Shaping a minibinder against ribonuclease VapC

The starting design is an 82-residue helical minibinder that lays its first helix against ribonuclease VapC from Pseudomonadota, with support from its second and third helices. All structures and binding effects here are computed, so treat them as plausible estimates rather than measurements.

Target sequence: MQTQYLLDTNICIYISKHQPENVRQHFEKHLPSRNILISVVTLGELRFGAEKSQSKEKALKVIDEFTSMIQVAELDEDVADHYAQIRQALSSQGQIIGSNDLWLAAHARANNWVMVTNNEKEFLRVDGLRVENWVSTPL

Starting binder: QLSPEEQARIRGAEPYIASRIRSLIASGELDLESPEDPLAEFVPLARRYSEAYGWDEEQFRLWLPVFLRAFASVAEEEARRQ

Backbone model:
């Protein structure tokens, strides 16, 4: 079974800039495989960035080209179950995670995907979530 | 054997490779103004990728046209700007 990787918004931006080198190499190693994904939540964040851009049409084209190389995963009811469980567990410990990061953690854990982020400290608070940092980890 | 989907993803990666080529030109790591063949750099670049990521013969054969098209696209852009 091939490992599946769910990218957060910042990792996607690093890929588009070809920097830092570790992120570029991690991404390029997985071309042309089907094992790189983003959540529809991350797609929403990328498109919001394009809506804010002075060159909206150009930014949307870049996003479309990026999504043609990877998979975009939708949310389902199983992810909602994981979202509720993670939110309750963190809340019971007096911990807070950003709303979109909570959805990403739920999305990755529900599917046993590796969460790829440079904000690993936030995601490591989620029990049962596999986390990798492609900025700090060489290929 | 790569699946049809995998082959399509390779062919669809041309914009990414073109963006990478533009980045390399901007950093000075790549120069398209070779007097003899402005596209001479695409084979060595594809070979560097093959070595870095362990491509087999089928992968290299599928990737090479992608690099050629990406280089041609960027070279055409550079020619129009001059």
């Amino acid at each position: 079974m091939q490992t599946q990787y769910l990218l957060d918004t910042n990792i996607c931006i690093y890929i588009s800039k070809h920097q830092p080198e570790n992120v570029r190499q991690h991404f390029e190693k997985h071309l042309p495989s089907r094992n790189i994904l983003i959540s529809v939540v991350t797609l929403g964040e990328l498109r919001f960035g394009a809506e804010k851009s002075q060159s909206k049409e150009k930014a949307l084209k870049v996003i479309d080209e990026f999504t043609s190389m990877i998979q975009v995963a939708e949310l389902d009811e199983d992810v909602a179950d994981h979202y509720a469980q993670i939110r309750q567990a963190l809340s019971s410990q007096g911990q807070i995670i950003g709303s979109n990061d909570l959805w990403l953690a739920a999305h990755a854990r529900a599917n046993n995907w590796v969460m790829v982020t440079n904000n690993e400290k936030e995601f490591l608070r989620v029990d049962g979530l596999r986390v990798e940092n492609w900025v700090s980890t060489p290929l | 054997q790569l699946s049809p989907e995998e082959q399509a993803r390779i062919r669809g990666a041309e914009p990414y490779i073109a963006s990478r080529i533009r980045s390399l030109i901007a950093s000075g790591e790549l120069d398209l103004e070779s007097p003899e063949d402005p596209l001479a750099e695409f084979v060595p670049l594809a070979r560097r990728y093959s070595e870095a990521y362990g491509w087999d013969e089928e992968q290299f054969r599928l990737w090479l046209p992608v690099f050629l098209r990406a280089f041609a696209s960027v070279a055409e852009e550079e020619a129009r700007r001059q």

On the binder's first helix, A13 rests on target M69 and P15 on target E65. Binder Y16 nestles among target H18, F27, E28 and M69, while binder S19 and R20 also meet target H18. Binder Y53, on helix 2, reaches the patch around target E28, and binder W63, on helix 3, leans on target L31.

Every mutation is in the binder. Each step builds on, and is compared with, the current lead, initially the starting design.

Problem: Step 1 makes S23A, V43I and Y53F. S23 grazes target H18, V43 has no steady contact, and Y53 lies against target Q25, E28, K29 and L139, hydrogen-bonding to E28. Is this harmful or helpful to the complex?

Solution: Harmful, the prediction says. F53 retains only packing against target E28 and K29, and neither A23 nor I43 makes a steady contact. Losing the tyrosine hydroxyl may contribute.

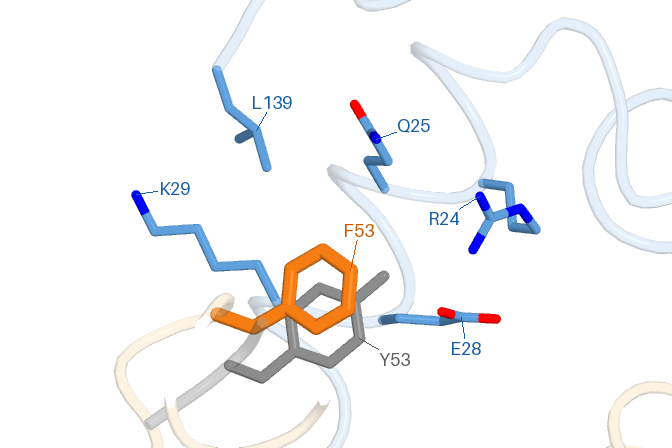
Y53F beside target R24, Q25, E28, K29 and L139, with the old side chain gray, the new one orange and target residues blue. Each close-up shows one of several predicted models, with close polar atoms joined by dashes; the description keeps to bonds found in a majority of the models.

Problem: Step 2 combines E5D, R20M and Y53F. E5 has no regular partner, R20 touches target H18 and R24, and Y53 bonds to target E28. What does this do to affinity?

Solution: It sharply lowers predicted affinity, leaving no reliable binding pose. Removing a positive charge near target R24 looks attractive, but methionine and phenylalanine both give up polar groups the interface may need.

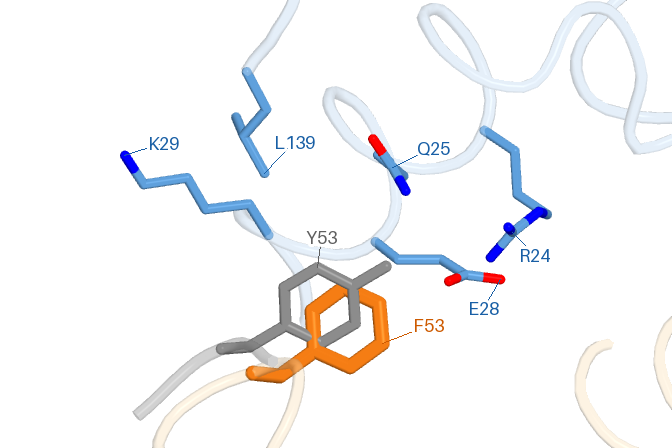
Y53F, overlaid on the earlier pose, near target E28 and K29.

Problem: Step 3 pairs E5N with Q59R. Only Q59, on helix 3, brushes the target, at P32. Does the association become less stable?

Solution: Yes, far less stable in the model, with no trustworthy placement. Such sparse contacts do not explain the loss.

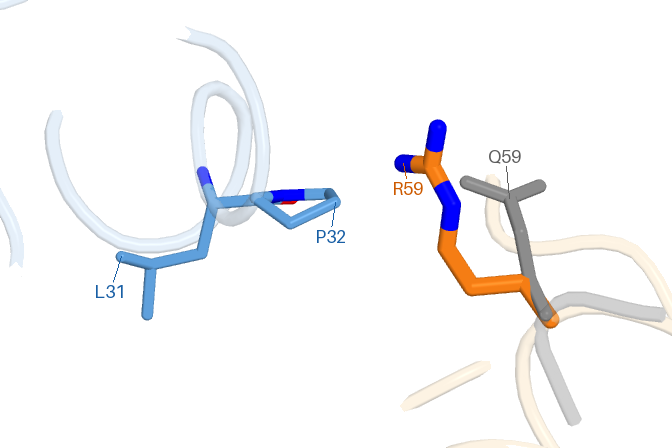
Q59R, overlaid on the earlier pose, near target L31 and P32.

Problem: Step 4 makes R20V and Y53M, replacing the arginine beside target H18 and R24 and the tyrosine bonded to target E28. Is the pair harmful or helpful?

Solution: Very harmful, by prediction, and no clear pose emerges. Two hydrophobic replacements may be a poor match for this polar patch.

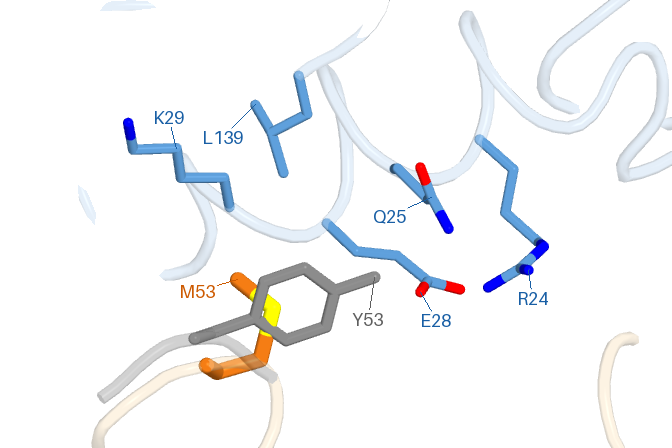
Y53M, overlaid on the earlier pose, near target Q25, E28 and K29.

Problem: Step 5 brings G12A, A13S and Y53L. G12 skims target S68 and M69, A13 rests on target M69, and Y53 covers the patch around target E28. What happens to affinity?

Solution: Predicted affinity rises, and all three mutations enter the current lead. A12 packs against target S68, S13 keeps target M69, and L53 touches target Q25 and E28 without the hydrogen bond. Alanine may steady the helix while adding contact, though no mutation is tested alone.

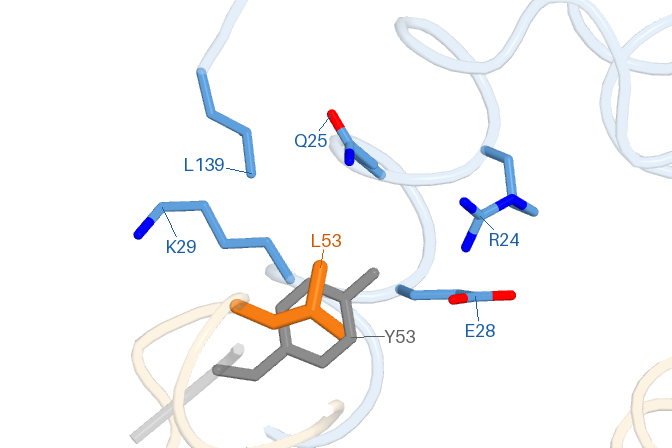
Y53L beside target Q25, E28, K29 and L139.

Problem: Step 6 tries Y16F and L53Y. Y16 hydrogen-bonds to target E28, and L53 sits against target Q25 and E28. Is the association destabilized?

Solution: Yes, severely in the model, which finds no dependable pose. Phenylalanine keeps the ring but lacks the hydroxyl, suggesting that bond matters, although the restored Y53 may share the blame.

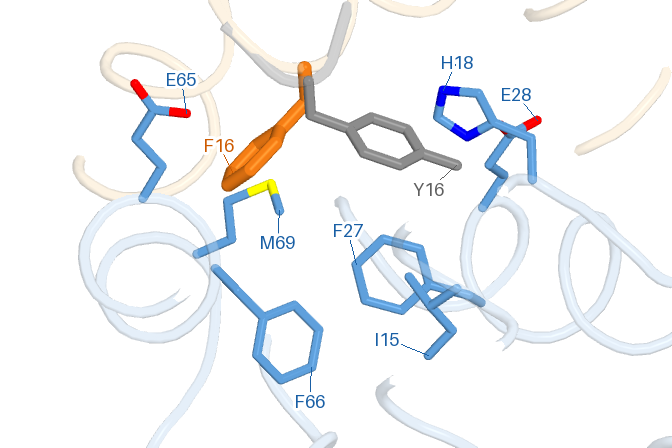
Y16F, overlaid on the earlier pose, among target H18, F27, E28 and M69.

Problem: Step 7 makes S13F, Y16L and S19T along helix 1. S13 touches target M69, Y16 spans target H18, F27, E28 and M69, and S19 hydrogen-bonds to target H18. Harmful or helpful?

Solution: Strongly harmful, as computed, with placement unresolved. Leucine cannot reproduce tyrosine's reach or hydrogen bond, and F13 may crowd the interface.

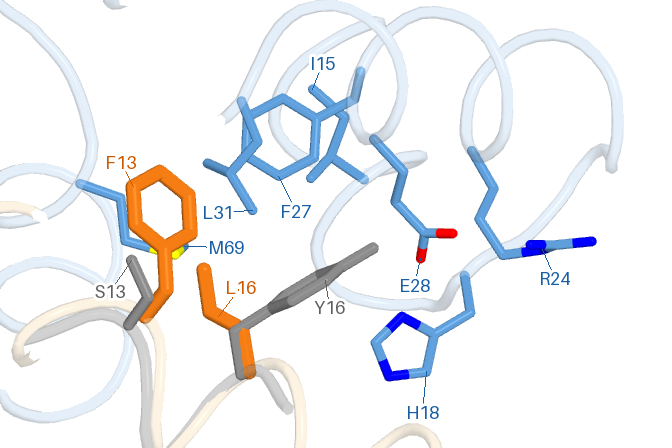
Y16L and S13F, overlaid on the earlier pose, near target F27, E28 and M69.

Problem: Step 8 combines R9M, R20Q and L53Q. In the current lead, R9 lies against target R34 and M69, while R20 forms a salt bridge with target E28, which L53 also touches. How does affinity respond?

Solution: Predicted affinity falls steeply, and no convincing pose remains. Neutral glutamine cannot preserve R20's salt bridge, one of several possible causes.

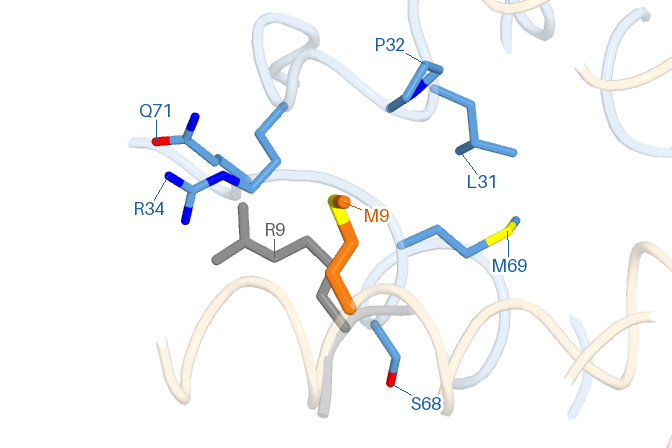
R9M, overlaid on the earlier pose, near target L31, R34 and M69.

Problem: Step 9 makes E6D, A12G and L53Y. E6 forms a salt bridge with target R34, A12 meets target S68, and L53 meets target Q25 and E28. Does the complex lose stability?

Solution: Yes, the predicted loss is large. D6 keeps the bridge, G12 makes a backbone hydrogen bond to target S68, and Y53 gains contacts. However, binder R9 and R20 lose packing against target R34 and E28 respectively, and binder W55 loses its bond to target E28's backbone. The local gains may come at the expense of overall fit.

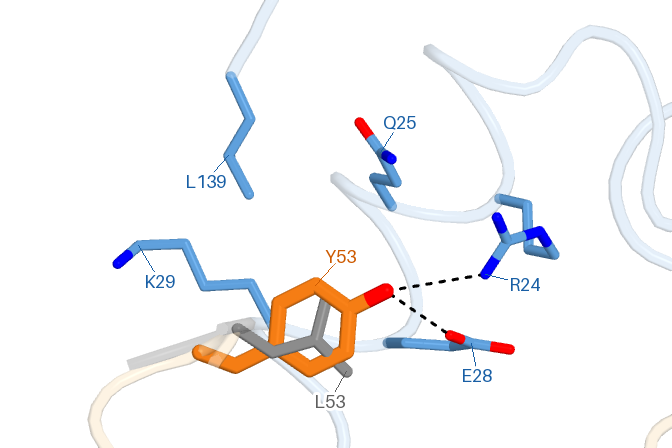
L53Y beside target R24, Q25, E28, K29 and L139.

Problem: Step 10 pairs S13M with S23D. S13 rests on target M69, and S23 only grazes target H18. Does this harm or help the complex?

Solution: It greatly harms the modelled complex. M13 reaches target L31 and M69, and D23 hydrogen-bonds to target H18, but binder R9 loses its packing against target M69. The longer methionine may compete for that space.

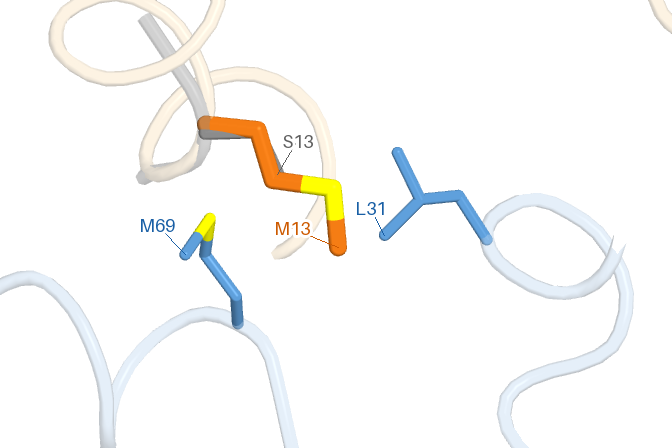
S13M beside target L31 and M69.

Problem: Step 11 makes S23D and E51R. S23 sits at the edge of target H18, while E51, on helix 2, has no steady contact. What does this do to affinity?

Solution: It raises predicted affinity, and both mutations join the current lead. D23 packs against target H18 and hydrogen-bonds to it, as suits a carboxylate beside histidine. That is the likelier source of the gain, although R51 could act indirectly despite having no steady contact. It also points to S13M as the probable liability in step 10.

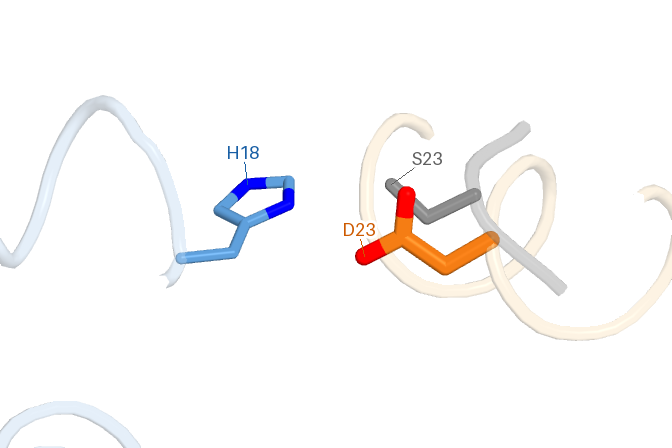
S23D beside target H18.

Problem: Step 12 tries S13A, Y16L and L53Y. S13 and Y16 share target M69, while Y16 and L53 share target E28. Is the association less stable?

Solution: Yes, much less, by prediction, with no settled pose. A13 and Y53 were both accommodated in the starting design, so suspicion falls mainly on losing Y16.

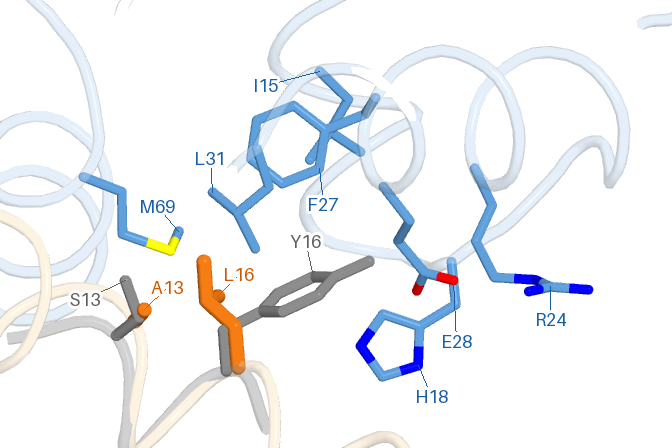
Y16L and S13A, overlaid on the earlier pose, near target F27, E28 and M69.

Problem: Step 13 combines R20Q and L53R. R20 forms the salt bridge to target E28, and L53 contacts target Q25 and E28. Is the exchange harmful or helpful?

Solution: Very harmful in the model, and placement becomes uncertain. An arginine on helix 2 apparently cannot substitute for the one on helix 1, perhaps because target R24 and K29 repel it.

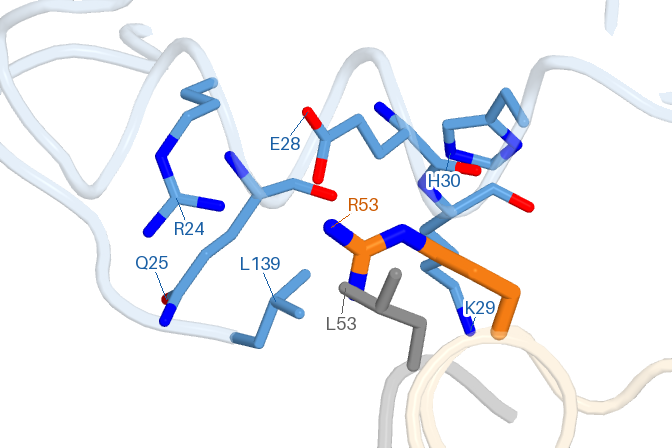
L53R, overlaid on the earlier pose, near target R24, E28 and K29.

Problem: Step 14 makes R9F and W55F. R9 hydrogen-bonds to the backbone of target L31 and M69. W55, in a loop, bonds to target E28's backbone and leans on target P32. What happens to affinity?

Solution: Computed affinity drops heavily, without a credible pose. Phenylalanine side chains cannot donate hydrogen bonds, so both backbone anchors are presumably lost.

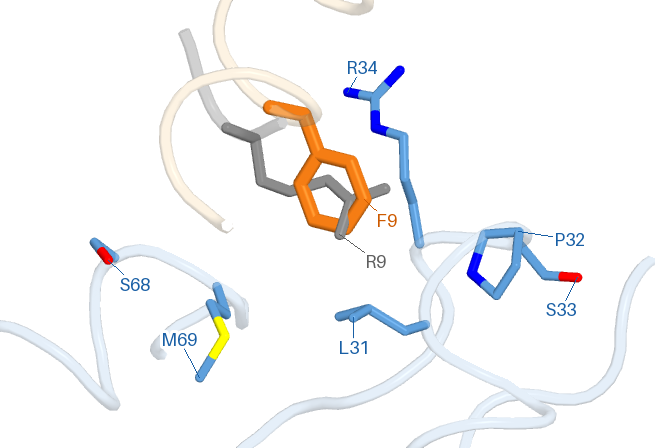
R9F beside target L31, R34 and M69.

Problem: Step 15 brings A12L, D23E and L53A. A12 touches target S68, D23 bonds to target H18, and L53 meets target Q25 and E28. Does stability suffer?

Solution: Yes, predicted stability falls greatly, and no pose is reliable. L12 may be too bulky, E23 too long or A53 too small, and this step cannot distinguish them.

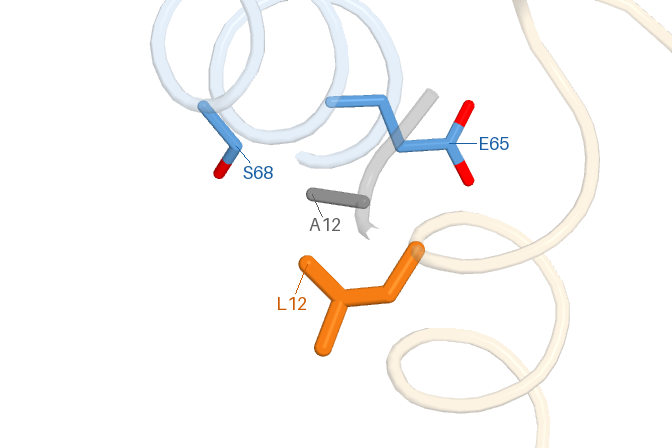
A12L, overlaid on the earlier pose, near target E65 and S68.

Problem: Step 16 pairs R9H with Y49L. R9 bonds to the backbone of target L31 and M69, close to positively charged target R34. Y49, on helix 2, has no lasting contact. Harmful or helpful?

Solution: Neither; the prediction is roughly neutral, and the current lead stays. H9 preserves both backbone bonds, suggesting that hydrogen bonding matters more here than charge. Elsewhere, binder W55 gains contact with target L31 while binder L53 loses target Q25.

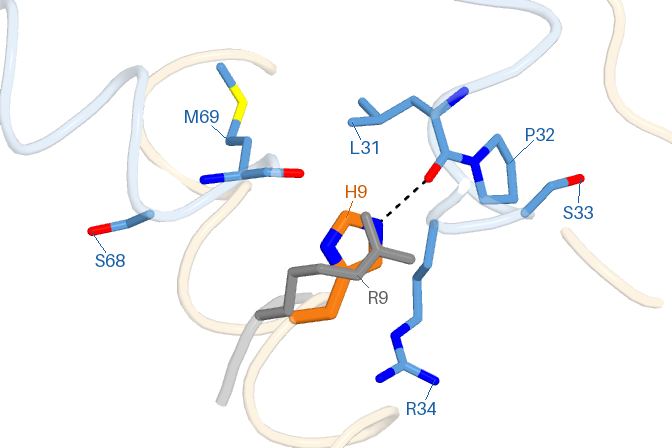
R9H beside target L31, R34 and M69.

Problem: Step 17 makes E5Q and W55Q. E5 brushes target R34, and W55 engages target P32 and the backbone of target E28. How does affinity change?

Solution: Expected affinity is far lower, with no well-defined pose. Glutamine can donate a hydrogen bond, but probably cannot replace the broad, rigid ring of tryptophan.

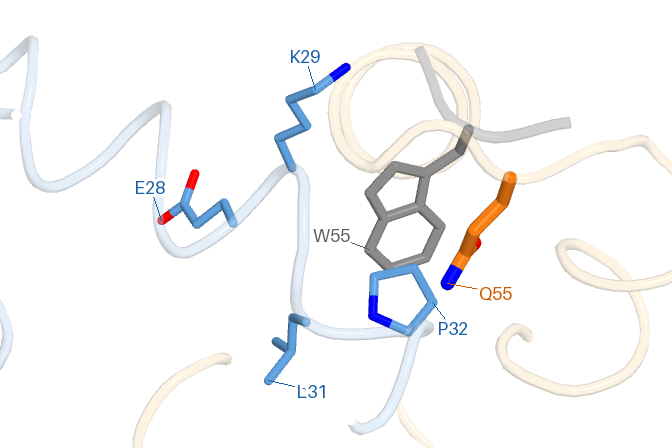
W55Q, overlaid on the earlier pose, near target E28 and P32.

The best design comes from step 11 and carries G12A, A13S, S23D, E51R and Y53L. It is predicted to bind far better than the start, with a confidently modelled interface.

Final binder: QLSPEEQARIRASEPYIASRIRDLIASGELDLESPEDPLAEFVPLARRYSRALGWDEEQFRLWLPVFLRAFASVAEEEARRQ

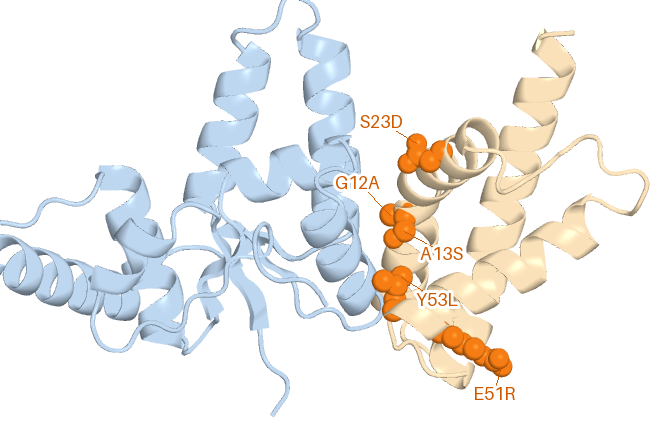
The final complex, with the target pale blue, the binder pale orange and side chains that differ from the start as orange spheres.

The predictions favor a first helix that combines close packing with well-placed hydrogen bonds. At its center, binder Y16 supplies a ring and a hydroxyl, and binder R20 a positive charge, for the patch around target E28. Binder S19 and D23 offer short polar side chains to target H18. Binder position 9 suits a donor to the target backbone, either arginine or histidine, while positions 12 and 13 suit small residues beside target S68 and M69. Beyond that helix, the favored binder has leucine at 53 against target Q25 and E28, and tryptophans at 55 and 63 around target P32.

The predictions argue against adding bulk at binder positions 12 and 13, replacing binder Y16, R20 or W55, or chasing extra contacts at one position while its neighbors lose theirs. Because every step changes several residues, each of these preferences remains an inference.